The target was a STAS/SEC14 domain-containing protein from Chryseolinea soli, possibly a single domain of it. The site spanned several helical stretches and their neighbouring loops, with a mix of polar and hydrophobic side chains.

Target sequence: MQLFFETDYIIISYDKANQVLVGKWKIAPTSAEFREGMNSLIAAMEHFKTGKILTDTTYLGTIHPNDQRWSATEWKQRATKVGYSKIAIIIPADVFTQMAVEDTINQLESPLLFAYFNNTEDAIDWIK

Starting 72-residue minibinder: QPSELVRQLLSQGRSPAERLEVLQQQYEWLYYRFYGPLPDPPPREAANVTPEQREEIERTLDELRELIRENQ

In silico complex, binder last:
Amino acid sequence: MQLFFETDYIIISYDKANQVLVGKWKIAPTSAEFREGMNSLIAAMEHFKTGKILTDTTYLGTIHPNDQRWSATEWKQRATKVGYSKIAIIIPADVFTQMAVEDTINQLESPLLFAYFNNTEDAIDWIK
Amino acid sequence: QPSELVRQLLSQGRSPAERLEVLQQQYEWLYYRFYGPLPDPPPREAANVTPEQREEIERTLDELRELIRENQ
Repeated sequence: MQLFFETDYIIISYDKANQVLVGKWKIAPTSAEFREGMNSLIAAMEHFKTGKILTDTTYLGTIHPNDQRWSATEWKQRATKVGYSKIAIIIPADVFTQMAVEDTINQLESPLLFAYFNNTEDAIDWIK
Repeated sequence: QPSELVRQLLSQGRSPAERLEVLQQQYEWLYYRFYGPLPDPPPREAANVTPEQREEIERTLDELRELIRENQ
């Protein structure tokens, strides 16, 4: 695992063997922190030339509706241009956060491939 | 016992100003998701939920309101 970006709220690393970006939300971010973390995922995809993201959302917290819309519009458009194609999601621990993540993913629509997992090992097996 | 969402938020070690911002975002999402846009006045009840879900939502909103007050 090669570290790319780390703050108090997210860590982004690259798994070279599987060509997968691994992002972990360490705590519930503010709106600004959420968008910074999401934009850093785009930078990582461009840098490592991969469109495959594993995101651990266990501790993410809910996603404000404005940020969900931003994710589905501006972020998706920019991410697609750098090769975004597939996301594996480690399910949040909290039921409300699960709903918020699902709401966000459903707004992204096609052509994204996505799946939810209870653990990192299964997510890597699917996305690699 | 606090909801799982509140329990996580309390454990995350934020400054008071950052915590307030995060709590307000969580409250707005929860209210919007189940009652619609933050109206003035609020709607009379959560739509399309079971009694158990309604209780959990209302308890979590009450917890978030109290924490917001405490961090102001």

The binder's second helix ran across the site, from target Thr30 past Thr62 and Pro65 to Met99 and Asp103. Its first helix reached target Ile27 and Asp94, and its third lay against target Phe96. All structures, and all verdicts on whether an edit strengthened, weakened or maintained binding, came from computation rather than measurement.

## Round 1: Position 29

Trp29Phe, in the second helix, gave a better predicted binder and became the running best. Both rings sat against target Thr62, Pro65, Phe96, Met99 and Ala100, so new partners did not explain the gain. The smaller, wholly nonpolar ring may simply have fitted this largely hydrophobic spot more comfortably.

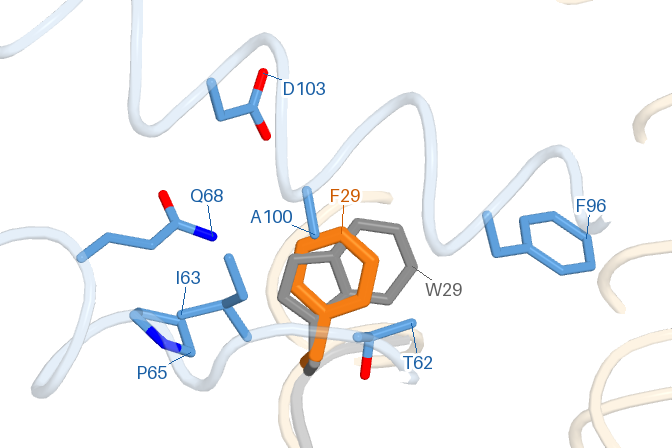
Trp29Phe, with the old side chain in gray, the new one in orange, and target residues including Thr62, Pro65, Phe96 and Ala100 in blue. In every panel, a dashed line is a polar contact in that particular model; only those that persist from model to model count as bonds in the text.

## Round 2: Positions 33, 41, 55 and 57

Arg33Tyr, Pro41Asn, Glu55Ala and Ile57Ala together made a better predicted binder, and all four were carried forward. Tyr33 gave up arginine's salt bridge to target Asp103 but lay against both that residue and Met99, while binder Arg44 took over the bridge. In the loop, Asn41 hydrogen-bonded to target Asn66 and Arg69, where proline had made no lasting contact.

Ala57 still touched target Phe96, and position 55 stayed off the interface. Binder Leu38 and Gln53 also picked up target Pro65 and Met99, respectively. Engaging the loop plausibly helped, but no single edit could be credited.

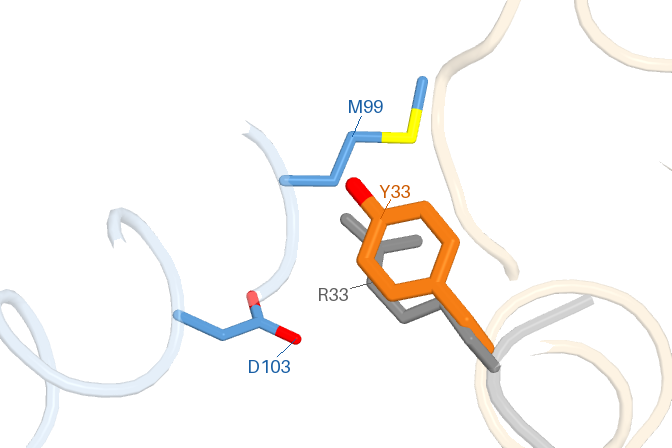
Arg33Tyr beside target Met99 and Asp103.

## Round 3: Positions 12, 28, 44 and 56

Combining Gln12Leu, Glu28Lys, Arg44Lys and Glu56Ile produced a far poorer predicted binder than the running best. Leu12 lost glutamine's contact with target Ile27 and its hydrogen bond to the Ala28 backbone. Lys28 lost the hydrogen bond to target His64, and Lys44, though still positive, did not hold the bridge to target Asp103. Only Ile56 kept its partner, target Phe96. The lost polar contacts were a likely cause, though their shares could not be separated.

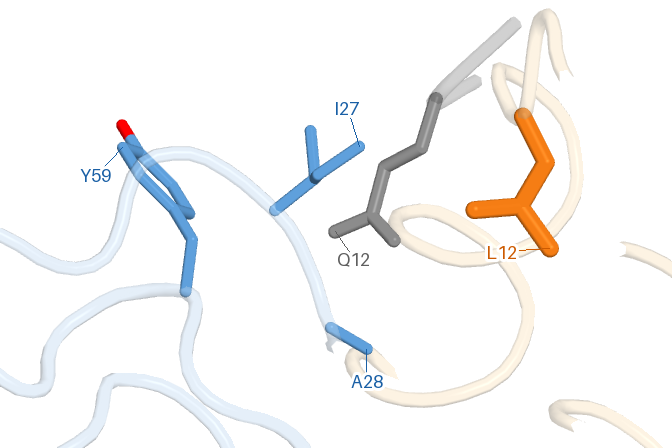
Gln12Leu with target Ile27, Ala28 and Tyr59.

## Round 4: Positions 14, 22, 28 and 44

With Arg14Lys, Val22Gln, Glu28Met and Arg44Phe, the design was a much poorer predicted binder. It could not be placed reliably on the target, so its new contacts were unknown. In the running best, Arg14 had touched target Ile27, bonded to the Ala28 backbone and paired with Glu33. The other three had engaged target Thr30, His64 and Asp103, so the edits put much of the interface at risk at once.

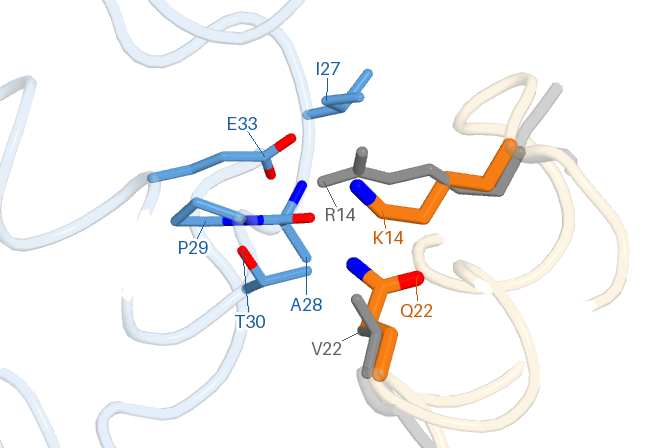
Arg14Lys and Val22Gln, with the variant superimposed on the earlier design's pose, near target Ile27, Ala28, Thr30 and Glu33.

## Round 5: Position 28

Glu28Arg alone was about as good a predicted binder as the running best and was not kept. Glutamate had hydrogen-bonded to target His64, whereas arginine only grazed His64 and Pro65. Binder Gln25 and Gln26 lost some packing, but Gln25 gained a bond to the target Thr62 backbone, and binder Pro42 met target Pro65 and Arg69. The histidine bond seemed either dispensable or offset by these gains.

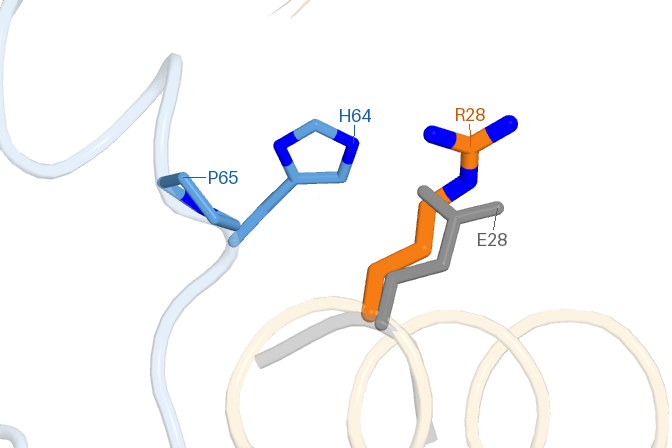
Glu28Arg next to target His64 and Pro65.

## Round 6: Position 22

Val22Ala made a far poorer predicted binder. Valine had rested on target Thr30, a contact alanine did not sustain, and binder Gln12 also lost its bond to the target Ala28 backbone. So large an effect from two methyl groups suggested that valine helped seat the binder against this target loop.

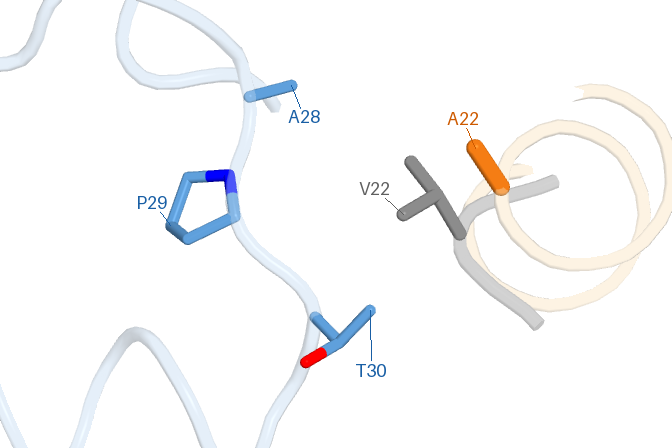
Val22Ala facing target Ala28, Pro29 and Thr30.

## Round 7: Position 49

The loop edit Val49Tyr yielded a poorer predicted binder. Valine had only brushed target Met99, and tyrosine found no lasting partner. Binder Gln53 lost its contact with target Met99, while binder Gln8 gained one with target Tyr59. The bulky ring may have disturbed the loop, but the contacts offered no firm explanation.

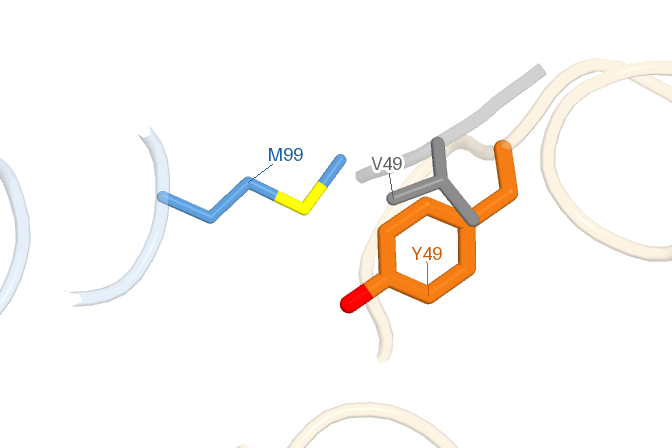
Val49Tyr and target Met99.

## Round 8: Position 40

After Asp40Glu, the design was neither a better nor a poorer predicted binder, so aspartate stayed. It had sat at the fringe of target Asn66 and Arg69, and the longer glutamate made no steady contact. There was apparently little to lose here.

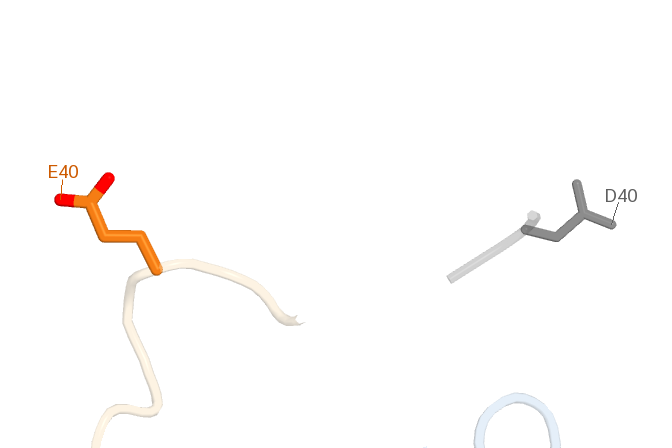
Asp40Glu, with the old binder superimposed on the new pose and no target residue near enough to draw.

## Round 9: Position 4

Glu4Leu, in the first helix, gave a comparable predicted binder and was not adopted. Leucine kept the contact with target Asp94 and added Ala93. Removing an acid from beside another acid might have been expected to help, but neither that nor the extra packing brought a clear benefit.

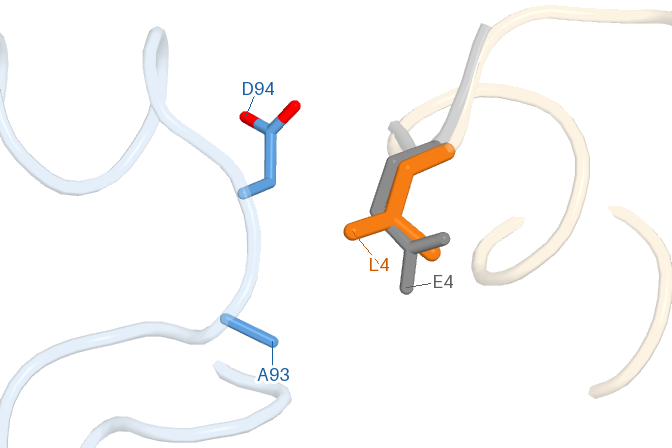
Glu4Leu alongside target Ala93 and Asp94.

## Round 10: Position 56

The Glu56Tyr variant was a similarly good predicted binder, which left the running best unchanged. From the third helix, tyrosine covered target Val95 as well as Phe96, which glutamate had already touched. Binder Gln53 meanwhile slipped off target Met99, so one contact may have been traded for another.

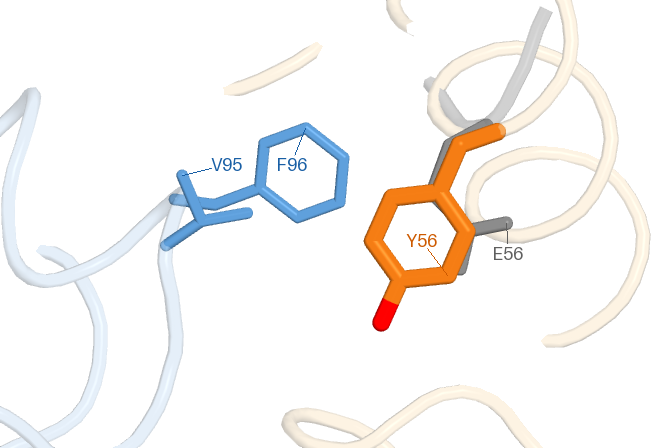
Glu56Tyr with target Val95 and Phe96.

## Round 11: Position 29

Phe29Tyr turned the running best into a far poorer predicted binder. Phenylalanine had been nestled against target Thr62, Ile63, Met99 and Ala100. Tyrosine hydrogen-bonded to target Asp103 and the Ala100 backbone and touched Pro65, but left Ile63 and Met99. Binder Leu38 also came away from target Pro65.

A hydroxyl must shed water to enter an interface, and satisfying it may have pulled the ring out of place. Tryptophan, also larger and bearing a polar group, had likewise fared worse than phenylalanine.

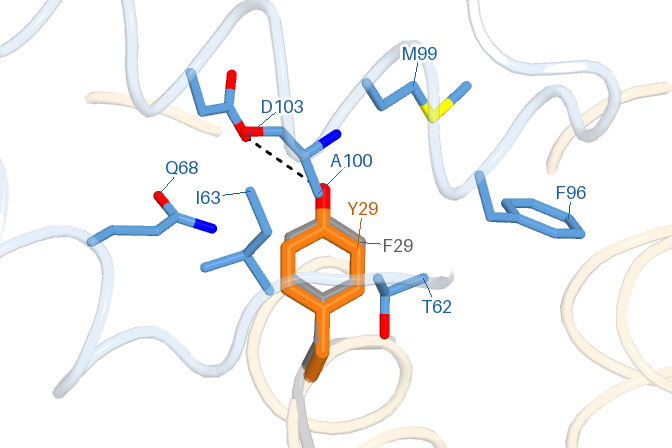
Phe29Tyr among target residues including Thr62, Ile63, Met99, Ala100 and Asp103.

## Round 12: Positions 28, 32, 33 and 41

Glu28Asn, Tyr32Leu, Tyr33Val and Asn41Ser added up to a much poorer predicted binder, with no trustworthy bound arrangement. The two tyrosines had covered target Pro65, Met99 and Asp103, while Glu28 and Asn41 had bonded to target His64, Asn66 and Arg69. The smaller replacements perhaps fell short of those partners, but none could be singled out.

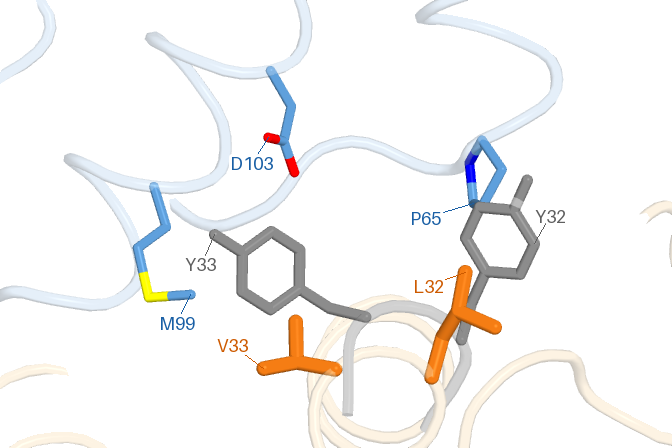
Tyr33Val and Tyr32Leu with target Pro65, Met99 and Asp103.

## Round 13: Position 37

Pro37Ile resulted in a better predicted binder and joined the running best. Neither residue made steady contact with the target, and binder Gln53 actually loosened from target Met99, so the contacts did not account for the gain. Replacing proline frees the backbone, which may have let the loop settle more favorably.

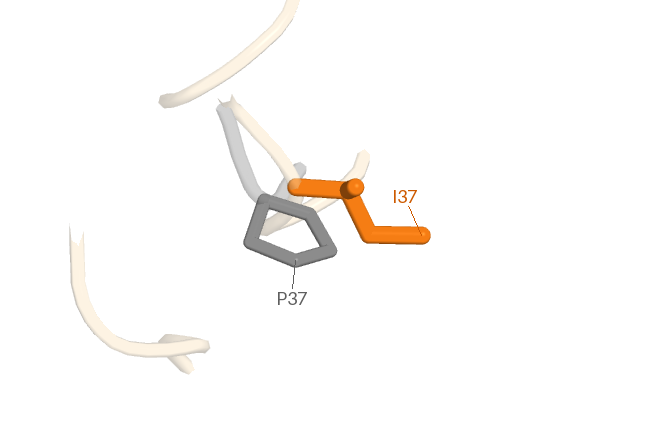
Pro37Ile, with no target residue close enough to show.

## Round 14: Position 21

Glu21Ser was roughly the equal of the new running best as a predicted binder and was left out. Glutamate had lain against target Thr30, which serine scarcely reached, and binder Gln25 lost a hydrogen bond to target Ser31. Position 21 thus appeared more forgiving than its neighbour Val22, although both met the same threonine.

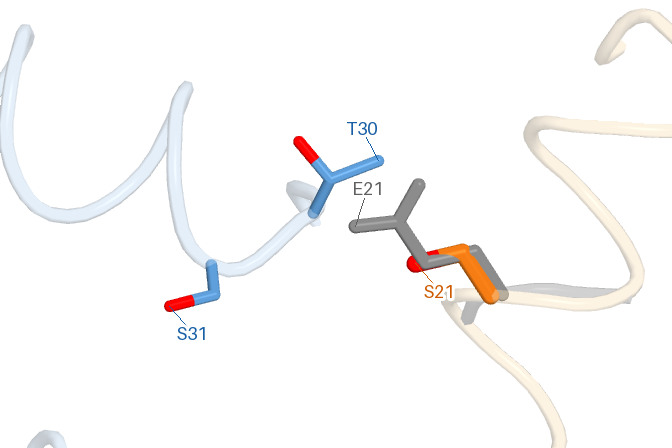
Glu21Ser near target Thr30 and Ser31.

## Round 15: Positions 4, 30, 44 and 60

Together, Glu4Asp, Leu30Thr, Arg44Lys and Thr60Asn gave a far poorer predicted binder. Asp4 lost target Asp94, as did binder Leu5 with its backbone hydrogen bond, and binder Gln12 lost its bond to target Ala28. Lys44 again failed to keep the salt bridge to target Asp103. Thr30 still met target Phe96, but Asn60 hardly did. More polar surroundings for that ring could have added to the damage, though no edit was isolated.

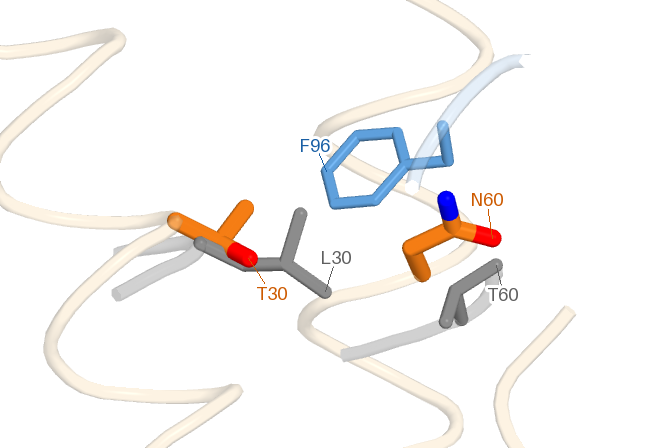
Leu30Thr and Thr60Asn around target Phe96.

## Round 16: Position 53

Gln53Phe left the design about as good a predicted binder as before and was not retained. Glutamine had only skimmed target Phe96 and Met99. Phenylalanine lay against both and against Val95, and binder Phe29 regained target Met99. As at position 56, extra aromatic contact with this patch brought no evident advantage.

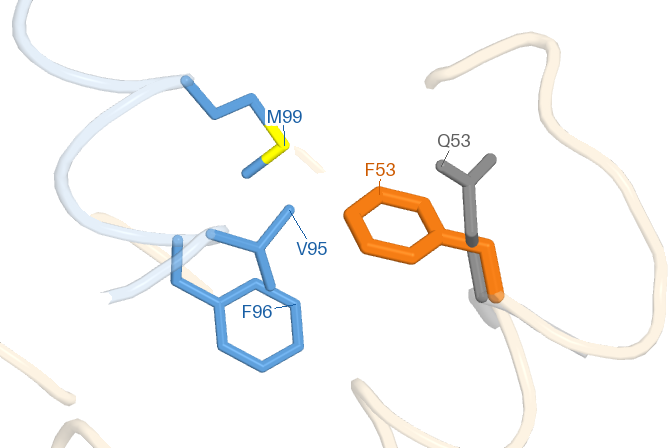
Gln53Phe beside target Val95, Phe96 and Met99.

## The final design

The overall best was the design from round 13, a far better predicted binder than the start, with a confidently modelled interface. It carried Trp29Phe, Arg33Tyr, Pro37Ile, Pro41Asn, Glu55Ala and Ile57Ala.

Final sequence: QPSELVRQLLSQGRSPAERLEVLQQQYEFLYYYFYGILPDNPPREAANVTPEQRAEAERTLDELRELIRENQ

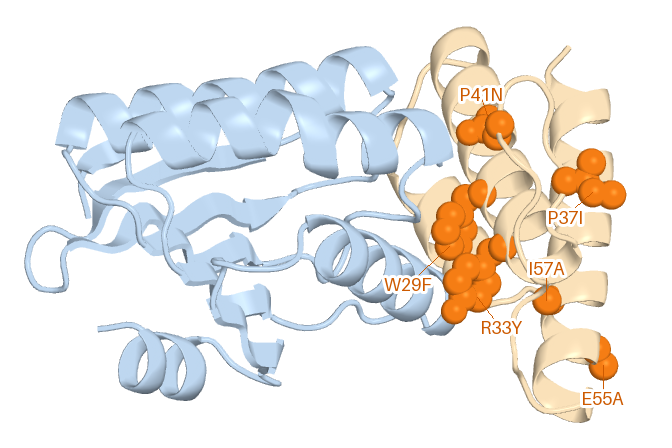
The whole final complex, with the target in pale blue, the binder in pale orange, and side chains that differ from the start as orange spheres.

## What this target wanted

The predictions favored well-fitted nonpolar side chains on the binder's second helix. The clearest cases were phenylalanine at 29, against target Thr62, Ile63, Gln68 and Ala100, and valine at 22, against target Thr30. Binder Leu30, Phe34 and the third helix surrounded target Phe96, while binder Tyr32 and Tyr33 covered target Pro65 and Met99. Away from the interface, isoleucine was preferred to proline at binder position 37.

Around that core, the favored designs kept polar side chains with matching partners: binder Gln12 and Arg14 to the target Ala28 backbone, Arg14 to target Glu33, Gln25 and Gln26 to target Ser31 and Thr62, Asn41 to target Asn66 and Arg69, and Arg44 to target Asp103. None of these was edited alone, so their individual worth remained uncertain.

Binder positions 4, 21, 28, 40, 53 and 56 each tolerated the single edit tried, without gaining from it. The predictions argued against a larger or more polar ring at 29, alanine at 22, tyrosine at 49 and, more tentatively, lysine in place of arginine at 44.